Shaping a nanobody against Immunity protein 35

The target, Immunity protein 35 from an Actinomycetes polymorphic toxin system (possibly just one domain of it): MNIQELSALLQSKGVPADAYSIGSDSNESYCLLLEQGSWHVYYSERGNRNEERVYTSEADACQALLDMLLRDRTVQSYMRDN

The starting binder, a 121-residue nanobody: QVQLQESGGGLVQPGGSLRLSCAASGRGFSFRPVSWFRQAPGKEREFVAVAGGGGGGTFYADSVQGRFTVSRDDAKNTVYLQMNSLKPEDTAVYYCAIERRGTEDYEYYYWGQGTQVTVSA

The two are predicted to dock like this:
């Protein structure tokens, strides 16, 4: 799974667009971005990267972002109601 | 960062009504539940009501059920608490709170500064 396929999958699942950011850091969201040849996945909060994971594989990073979003109870609640 | 500002508090007679507002700034308001809590002097902060995100339902503490109504206007990033049939027991500082994220074991909130509601003859 690449970032384009991930974006389409998140939209089809009804994940709120403001819950994640692909390609850039956005506060109060789960982020996935490429830095210096490595894929970083984390939650951005108050200028910090919480629960950061680093991958050499885009596919592994995409799966990690998907898993983080689907485990978030606020995201789950939104998806259930929409 | 999400910032919250309550307004609309004041002094009111028993049986009266007030409408509180909670204006939020920041990302992700529409998908996050927003709650009202209150704290009377010498008491613990207690849950009052919650408005779920994205067309989610509402839920009320038993003590306010049928008298208070929570609603939200996502276009204005604002949640309202309509308080009717107010009683002296409703006297408290009212806070709004929004969930930061749904972590496994803990609920984390951003909190407003609070607005005073006083119900007295």
């Amino acid at each position: 799974m690449n970032i384009q396929e991930l974006s389409a999958l998140l939209q089809s699942k009804g994940v709120p667009a403001d819950a994640y950011s692909i390609g850039s850091d956005s506060n109060e969201s789960y982020c996935l971005l490429l830095e210096q040849g490595s894929w970083h996945v984390y939650y951005s909060e108050r200028g910090n990267r919480n629960e950061e994971r680093v991958y050499t594989s885009e596919a592994d990073a995409c799966q990690a972002l998907l898993d983080m979003l689907l485990r978030d109870r606020t995201v789950q609640s939104y998806m259930r109601d929409n | 960062q999400v910032q919250l500002q309550e307004s609309g508090g004041g002094l009111v007679q028993p049986g009266g009504s007030l409408r509180l507002s909670c204006a939020a700034s920041g990302r992700g308001f529409s998908f996050r539940p927003v709650s009202w809590f209150r704290q009377a002097p010498g008491k613990e902060r207690e849950f009052v009501a919650v408005a779920g995100g994205g067309g989610g339902g509402t839920f009320y503490a038993d003590s306010v059920q049928g008298r208070f109504t929570v609603s939200r206007d996502d276009a204005k990033n604002t949640v309202y608490l309509q308080m009717n049939s107010l009683k002296p027991e409703d006297t408290a500082v009212y806070y709004c709170a929004i969930e930061r994220r749904g972590t496994e074991d803990y609920e984390y909130y951003y909190w407003g500064q609070g607005t005073q509601v006083t119900v007295s003859a």

The site combined helical target residues such as Asp18, Thr74 and Tyr78 with strand residues such as Glu28, Tyr30, Tyr43 and Glu45. The nanobody's CDR1 lay near Asp18 and Glu28, CDR2 near Asn82, and CDR3 between Tyr43 and Thr74. Numbering runs sequentially along each chain and follows no antibody scheme. Every structure and outcome here came from comparing computer predictions, and none was measured.

1. The binder's Gly54, in CDR2, made a backbone hydrogen bond to the target's Asn82. With p.Gly54Ser, the complex was predicted to form about as readily as before. Serine kept the same bond, which needs no particular side chain, and added nothing new. The starting design stayed in place.

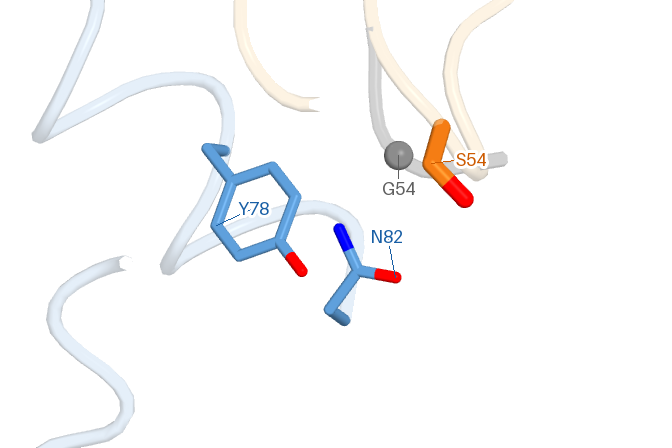
The swap p.Gly54Ser beside the target's Tyr78 and Asn82, with the old side chain gray, the new one orange and target residues blue. These views use one predicted model apiece and draw its polar contacts as dashes; the text follows the consensus of the predictions, so the two can differ.

2. The swap p.Phe31Ile replaced a CDR1 ring that rested against the target's Pro16, Asp18, Ala19, Thr74 and Tyr78. The model estimated that it diminished binding, and it was dropped. No reliable docked arrangement emerged. Isoleucine is also hydrophobic, but its shorter, branched shape probably could not cover the surface that the flat ring spanned.

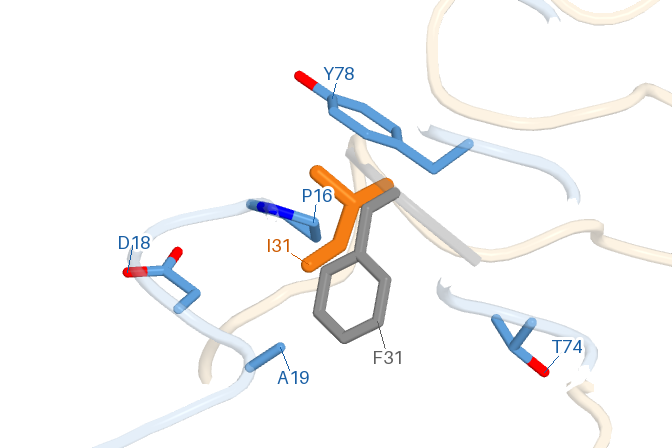
The swap p.Phe31Ile, overlaid on the earlier pose, with the target's Pro16, Asp18, Ala19, Thr74 and Tyr78.

3. In CDR3, the binder's Arg101 leaned on the target's Tyr43 and formed a salt bridge with Glu51. Carrying p.Arg101Trp, the binder had a weaker predicted interaction than the best design so far, so arginine stayed. The model could not place this variant with confidence. A broad, rigid indole may have fitted poorly where a slender, flexible chain had been.

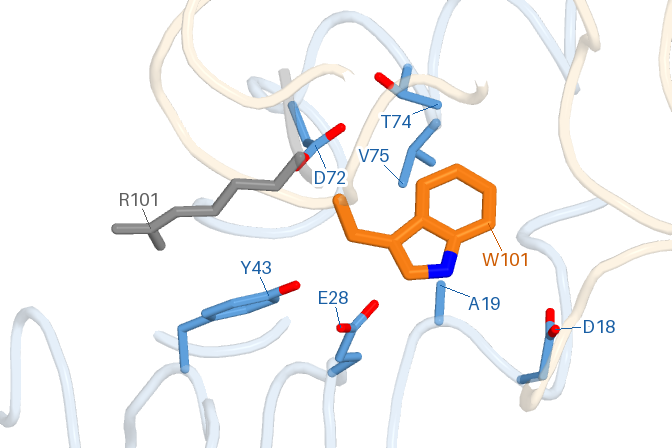
The swap p.Arg101Trp among target residues including Ala19, Tyr43, Asp72 and Thr74.

4. This variant paired p.Gly56His, at a CDR2 glycine that only grazed the target's Asp81, with p.Arg101Val, at the arginine touching Tyr43 and Glu51. Judged against the best design so far, the pair conferred diminished predicted binding and was set aside. Its placement was again uncertain. Valine may have lacked reach, or histidine may have disturbed the glycine-rich loop, but the effects could not be separated.

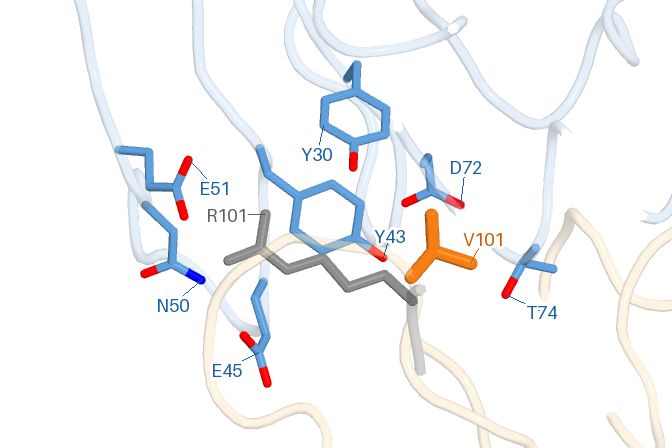
The swap p.Arg101Val with target residues including Tyr30, Tyr43, Glu51 and Thr74.

5. The binder's Arg32, in CDR1, hydrogen-bonded to the backbone of the target's Glu28 and touched Thr74, while Gly56 brushed Asp81. The computed outcome of p.Arg32Asn with p.Gly56Val was a loss of binding, and neither was kept. No trustworthy pose was found. Asparagine lacks arginine's length and charge, and valine restricts a backbone that glycine leaves free, so either could have been responsible.

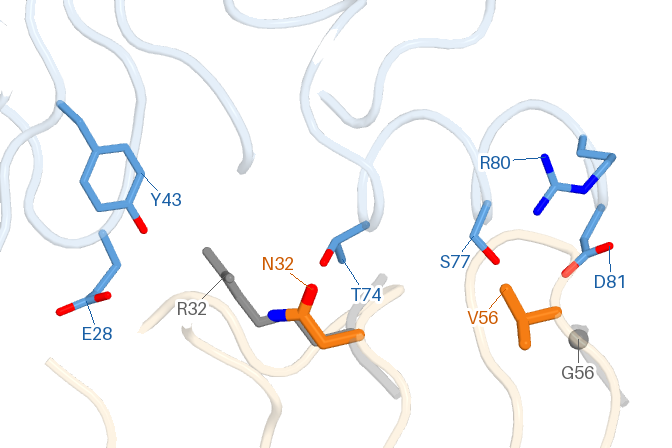
The swaps p.Arg32Asn and p.Gly56Val, overlaid on the earlier pose, near the target's Glu28, Tyr43, Thr74 and Asp81.

6. Next came p.Gly54Asn and p.Gly102Glu. The binder's Gly54 bonded to the target's Asn82, and Gly102 in CDR3 used its backbone to hydrogen-bond with Asp72, Arg73 and Thr74. With both swaps, the complex was expected to form less readily, and they were discarded. The docking was too uncertain to read contacts from. A new negative charge near Asp72 was a plausible cause, though it was not tested alone.

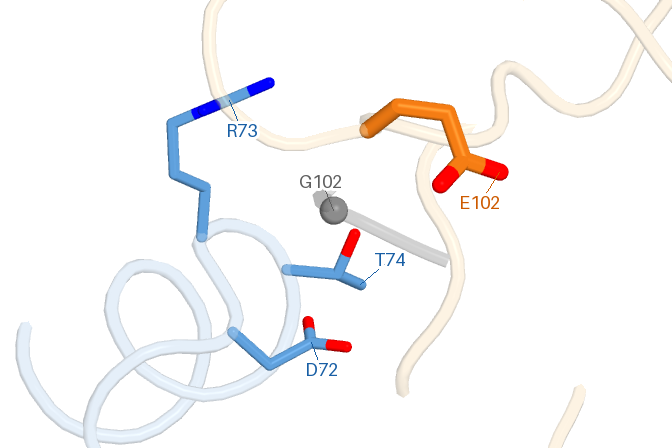
The swap p.Gly102Glu, overlaid on the earlier pose, beside the target's Asp72, Arg73 and Thr74.

7. The swap p.Arg101Met changed the arginine that lay on the target's Tyr43 and paired with Glu51. The model estimated that it boosted binding, making this the best design so far. Methionine gave up the salt bridge but nestled against Tyr30, Tyr43, Asp72 and Thr74. Some neighboring contacts disappeared, while the binder's Arg27 and Arg32 gained salt bridges to the target's Asp18 and Glu28. Set beside tryptophan and valine, the result suggested that this spot suited a long, unbranched, flexible side chain and did not need a charge.

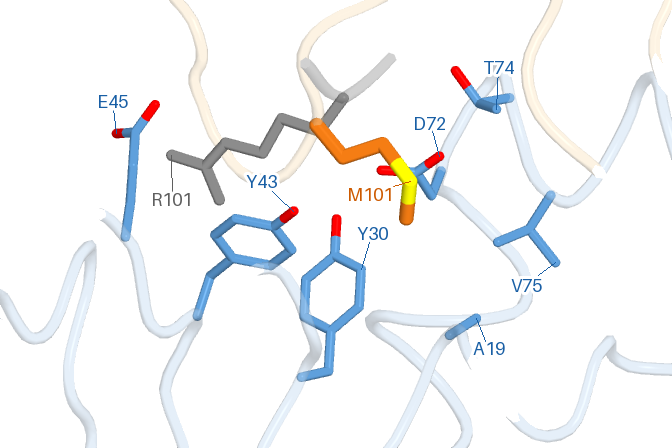
The swap p.Arg101Met with target residues including Tyr30, Tyr43, Asp72 and Thr74.

8. The binder's Gly102 now made a backbone hydrogen bond to the target's Tyr30, and Tyr106, also in CDR3, had no consistent contact. Carrying p.Gly102Asn and p.Tyr106Pro, the binder formed a stronger modelled interaction, and both swaps were carried forward. Asn102 bonded through its backbone to Tyr30 and Asp72 and lay against Tyr30 and Tyr43, while Pro106 just reached Arg73. The binder's Met101 also picked up Ala19. Asparagine may have filled spare room and proline may have steadied the loop, but their shares of the gain were unknown.

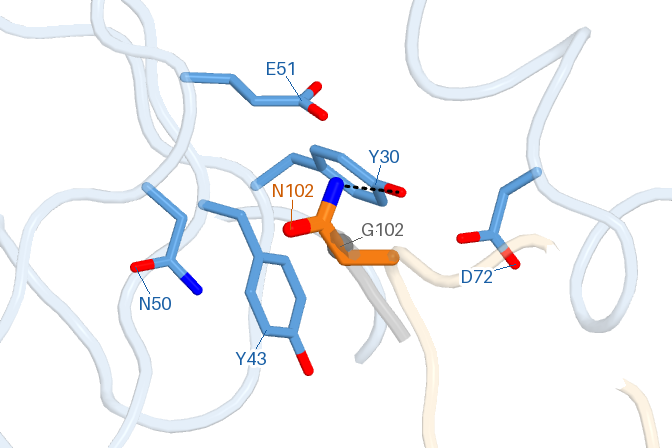
The swap p.Gly102Asn with the target's Tyr30, Tyr43, Asn50, Glu51 and Asp72.

9. The swap p.Asn102Leu replaced the residue that had bonded to the target's Tyr30 and Asp72 and touched both tyrosines. Relative to the best design so far, it conferred poorer predicted binding, so asparagine remained. Leucine contacted Tyr43 and Asn50, but the backbone bonds were gone, as was the binder's Met101 contact with Ala19. A nonpolar side chain at this polar spot probably shifted the loop.

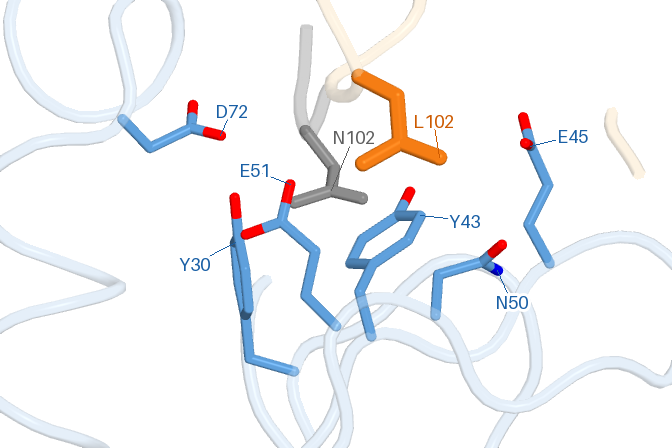
The swap p.Asn102Leu with target residues including Tyr30, Tyr43, Asn50 and Asp72.

10. This variant combined p.Phe31Pro, at the ring spanning the target's Pro16, Asp18, Ala19, Thr74 and Tyr78, with p.Gly53Asp, at a CDR2 glycine that skimmed Tyr78 and Asn82. The predicted outcome was a large loss of binding, and both were rejected. The model settled on no dependable pose. Removing the ring and adding an acid near the target's Asp81 could each have contributed.

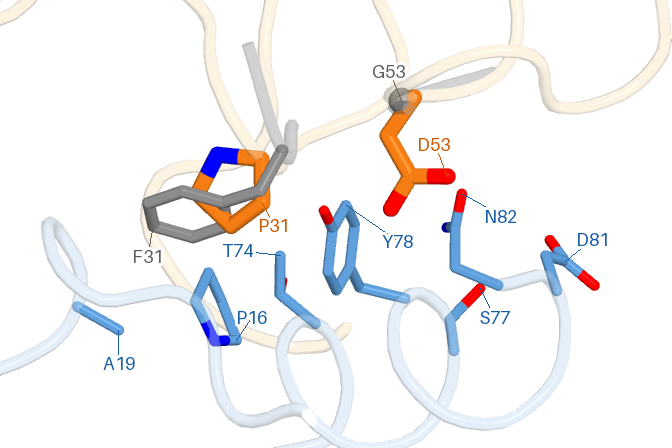
The swaps p.Phe31Pro and p.Gly53Asp, overlaid on the earlier pose, near the target's Pro16, Ala19, Thr74, Tyr78 and Asp81.

11. In CDR2, the binder's Gly53 lightly touched the target's Tyr78 and Asn82, and Gly55 made a backbone bond to Asn82. With p.Gly53Pro and p.Gly55Arg, the complex was predicted to form more readily, and this became the best design so far. Pro53 sat against Tyr78 and Arg55 kept the backbone bond, although the binder's Met101 lost Ala19 and Asn102 lost its bond to Tyr30. Proline stacks well on aromatic rings and arginine suits an acidic surface, so either might have helped.

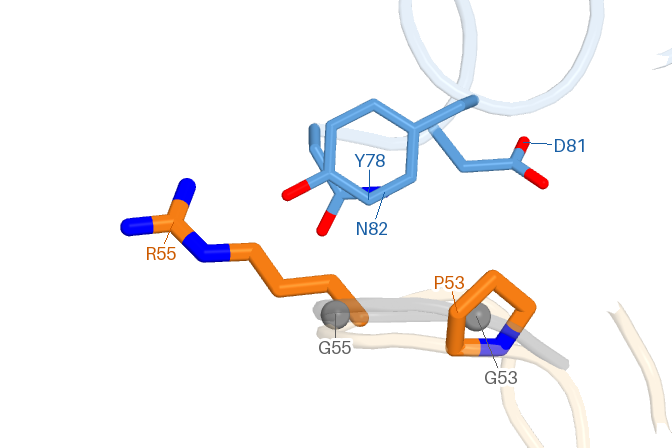
The swaps p.Gly55Arg and p.Gly53Pro beside the target's Tyr78, Asp81 and Asn82.

12. The swap p.Gly52Lys changed a CDR2 residue with no lasting contact with the target. The model estimated that it improved binding, and it was retained. Lysine only just reached the target's Asp81, but the binder's Met101 regained Ala19 and Asn102 regained its bond to Tyr30. So light a touch hardly explained the gain, which may have come from longer-range attraction or a better-seated binder.

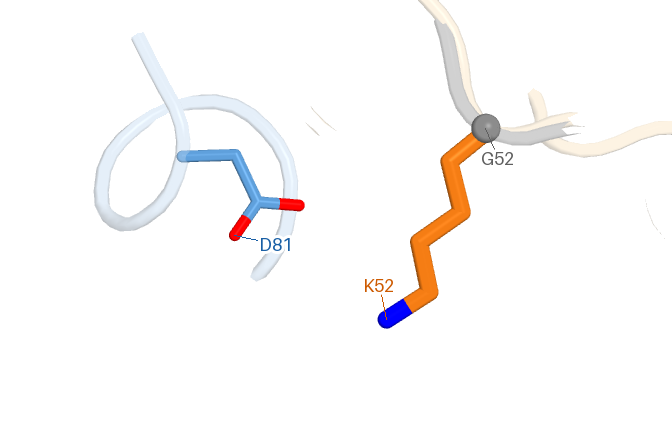
The swap p.Gly52Lys near the target's Asp81.

13. The binder's Arg55 bonded through its backbone to the target's Asn82, while Asn102 touched Tyr30 and Tyr43 and hydrogen-bonded to Tyr30, Asp72 and now Glu51. Carrying p.Arg55Lys and p.Asn102Asp, the binder had a weaker computed interaction, and the pair was dropped. Lys55 preserved its bond, whereas Asp102 lost asparagine's contacts and faced the negative charges of Glu45 and Glu51. Nearby contacts also rearranged. Repulsion at position 102 was the likelier cause, although it was not isolated.

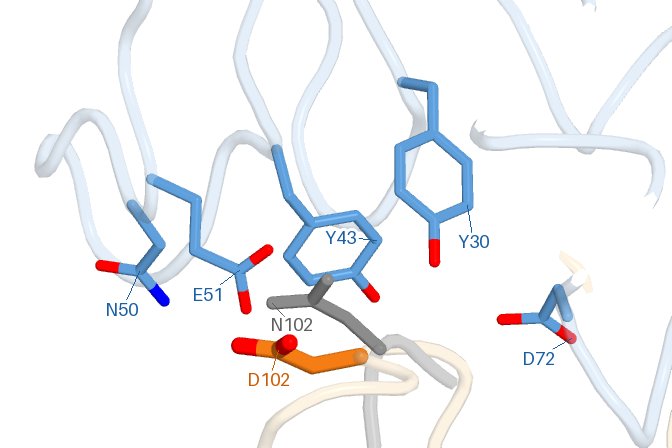
The swap p.Asn102Asp with the target's Tyr30, Tyr43, Asn50, Glu51 and Asp72.

14. In CDR1, the binder's Arg27 hydrogen-bonded to the backbones of the target's Asp18 and Tyr20, formed a salt bridge with Asp18 and touched Ser26. Judged against the best design so far, p.Arg27Tyr conferred diminished predicted binding and was not kept. Tyrosine lay against Glu28 instead. The binder's Ser30 gained a bond to Asp18, but Gln1 lost one to Glu28 and Met101 lost Ala19. A neutral ring probably could not replace arginine's combination of charge and hydrogen-bond donors.

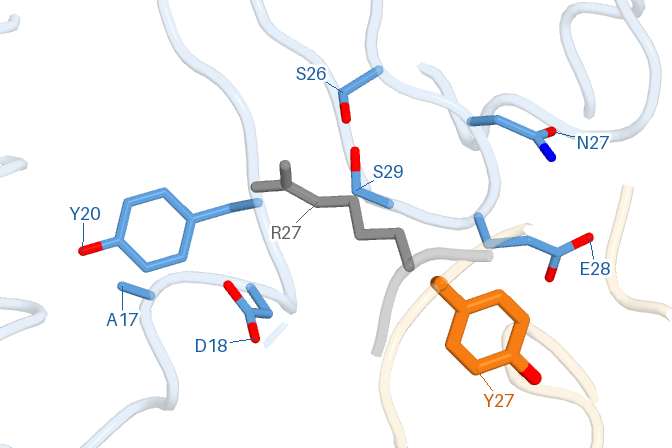
The swap p.Arg27Tyr with target residues including Asp18, Tyr20, Ser26 and Glu28.

15. The swap p.Gly54Arg altered a binder glycine that by now only brushed the target's Asn82. The modelled outcome was no real change in binding, so glycine stayed. Arginine hydrogen-bonded to Tyr78 and rested against Tyr78 and Asn82. The new contacts did not explain the flat result, though the cost of ordering a long side chain may have offset them.

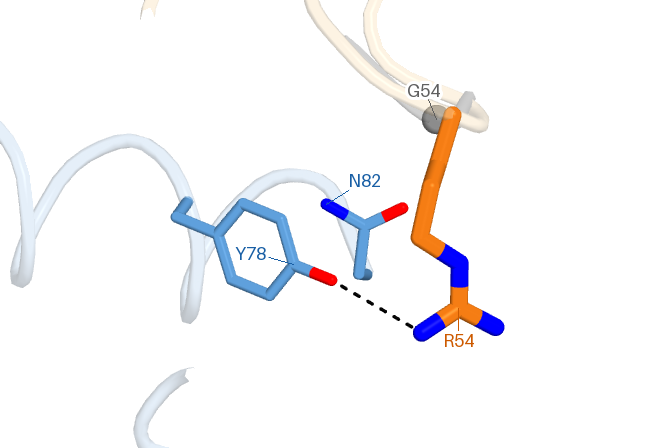
The swap p.Gly54Arg beside the target's Tyr78 and Asn82.

16. The binder's Pro53 sat against the target's Tyr78. With p.Pro53Glu, the complex was predicted to form far less readily, and proline was kept. Glutamate still touched Tyr78 but brought its negative charge close to Asp81. The binder's Lys52 gained a salt bridge to Asp81, while Arg32 lost a bond to Tyr43. Repulsion, perhaps with the loss of proline's rigidity, probably outweighed the new bridge, in keeping with the earlier variant that had aspartate here.

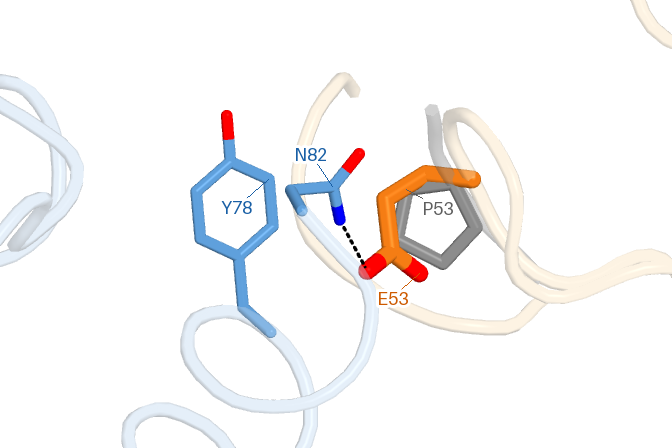
The swap p.Pro53Glu beside the target's Tyr78 and Asn82.

The best design overall was variant 12, carrying p.Gly52Lys, p.Gly53Pro, p.Gly55Arg, p.Arg101Met, p.Gly102Asn and p.Tyr106Pro. Its predicted binding was far better than that of the starting design, and its interface was modelled with confidence.

The final sequence: QVQLQESGGGLVQPGGSLRLSCAASGRGFSFRPVSWFRQAPGKEREFVAVAKPGRGGTFYADSVQGRFTVSRDDAKNTVYLQMNSLKPEDTAVYYCAIERMNTEDPEYYYWGQGTQVTVSA

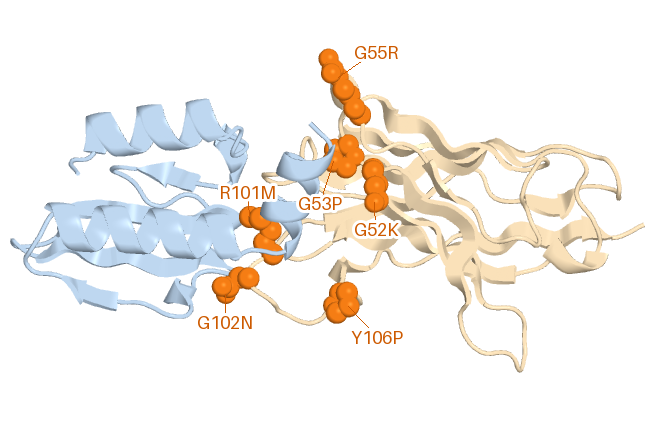
The whole final complex, with the target pale blue, the binder pale orange and the side chains that differ from the start as orange spheres.

For this target, the predictions favor a binder that meets its acidic residues with positive or neutral polar groups and fits closely against its tyrosines. In CDR1, they favor arginine at 27 for the target's Asp18 and phenylalanine at 31 for the patch around Ala19 and Tyr78. Arg32 paired with the target's Glu28, though it was never changed alone. In CDR3, they favor flexible methionine at 101 and neutral asparagine at 102, both against the target's Tyr30 and Tyr43. The binder's Glu99, Arg100 and Tyr110 supplied untested bonds to the target's Thr74, Glu45 and Glu28.

In CDR2, the favored arrangement is lysine at 52 and proline at 53, near the target's Asp81 and Tyr78. The binder's Arg55 and Pro106 came along in improved variants without being isolated, and position 54 accepted serine or arginine with no predicted benefit. The predictions argue against acids at 53 or 102, leucine at 102, tryptophan and possibly valine at 101, and giving up either the arginine at 27 or the ring at 31.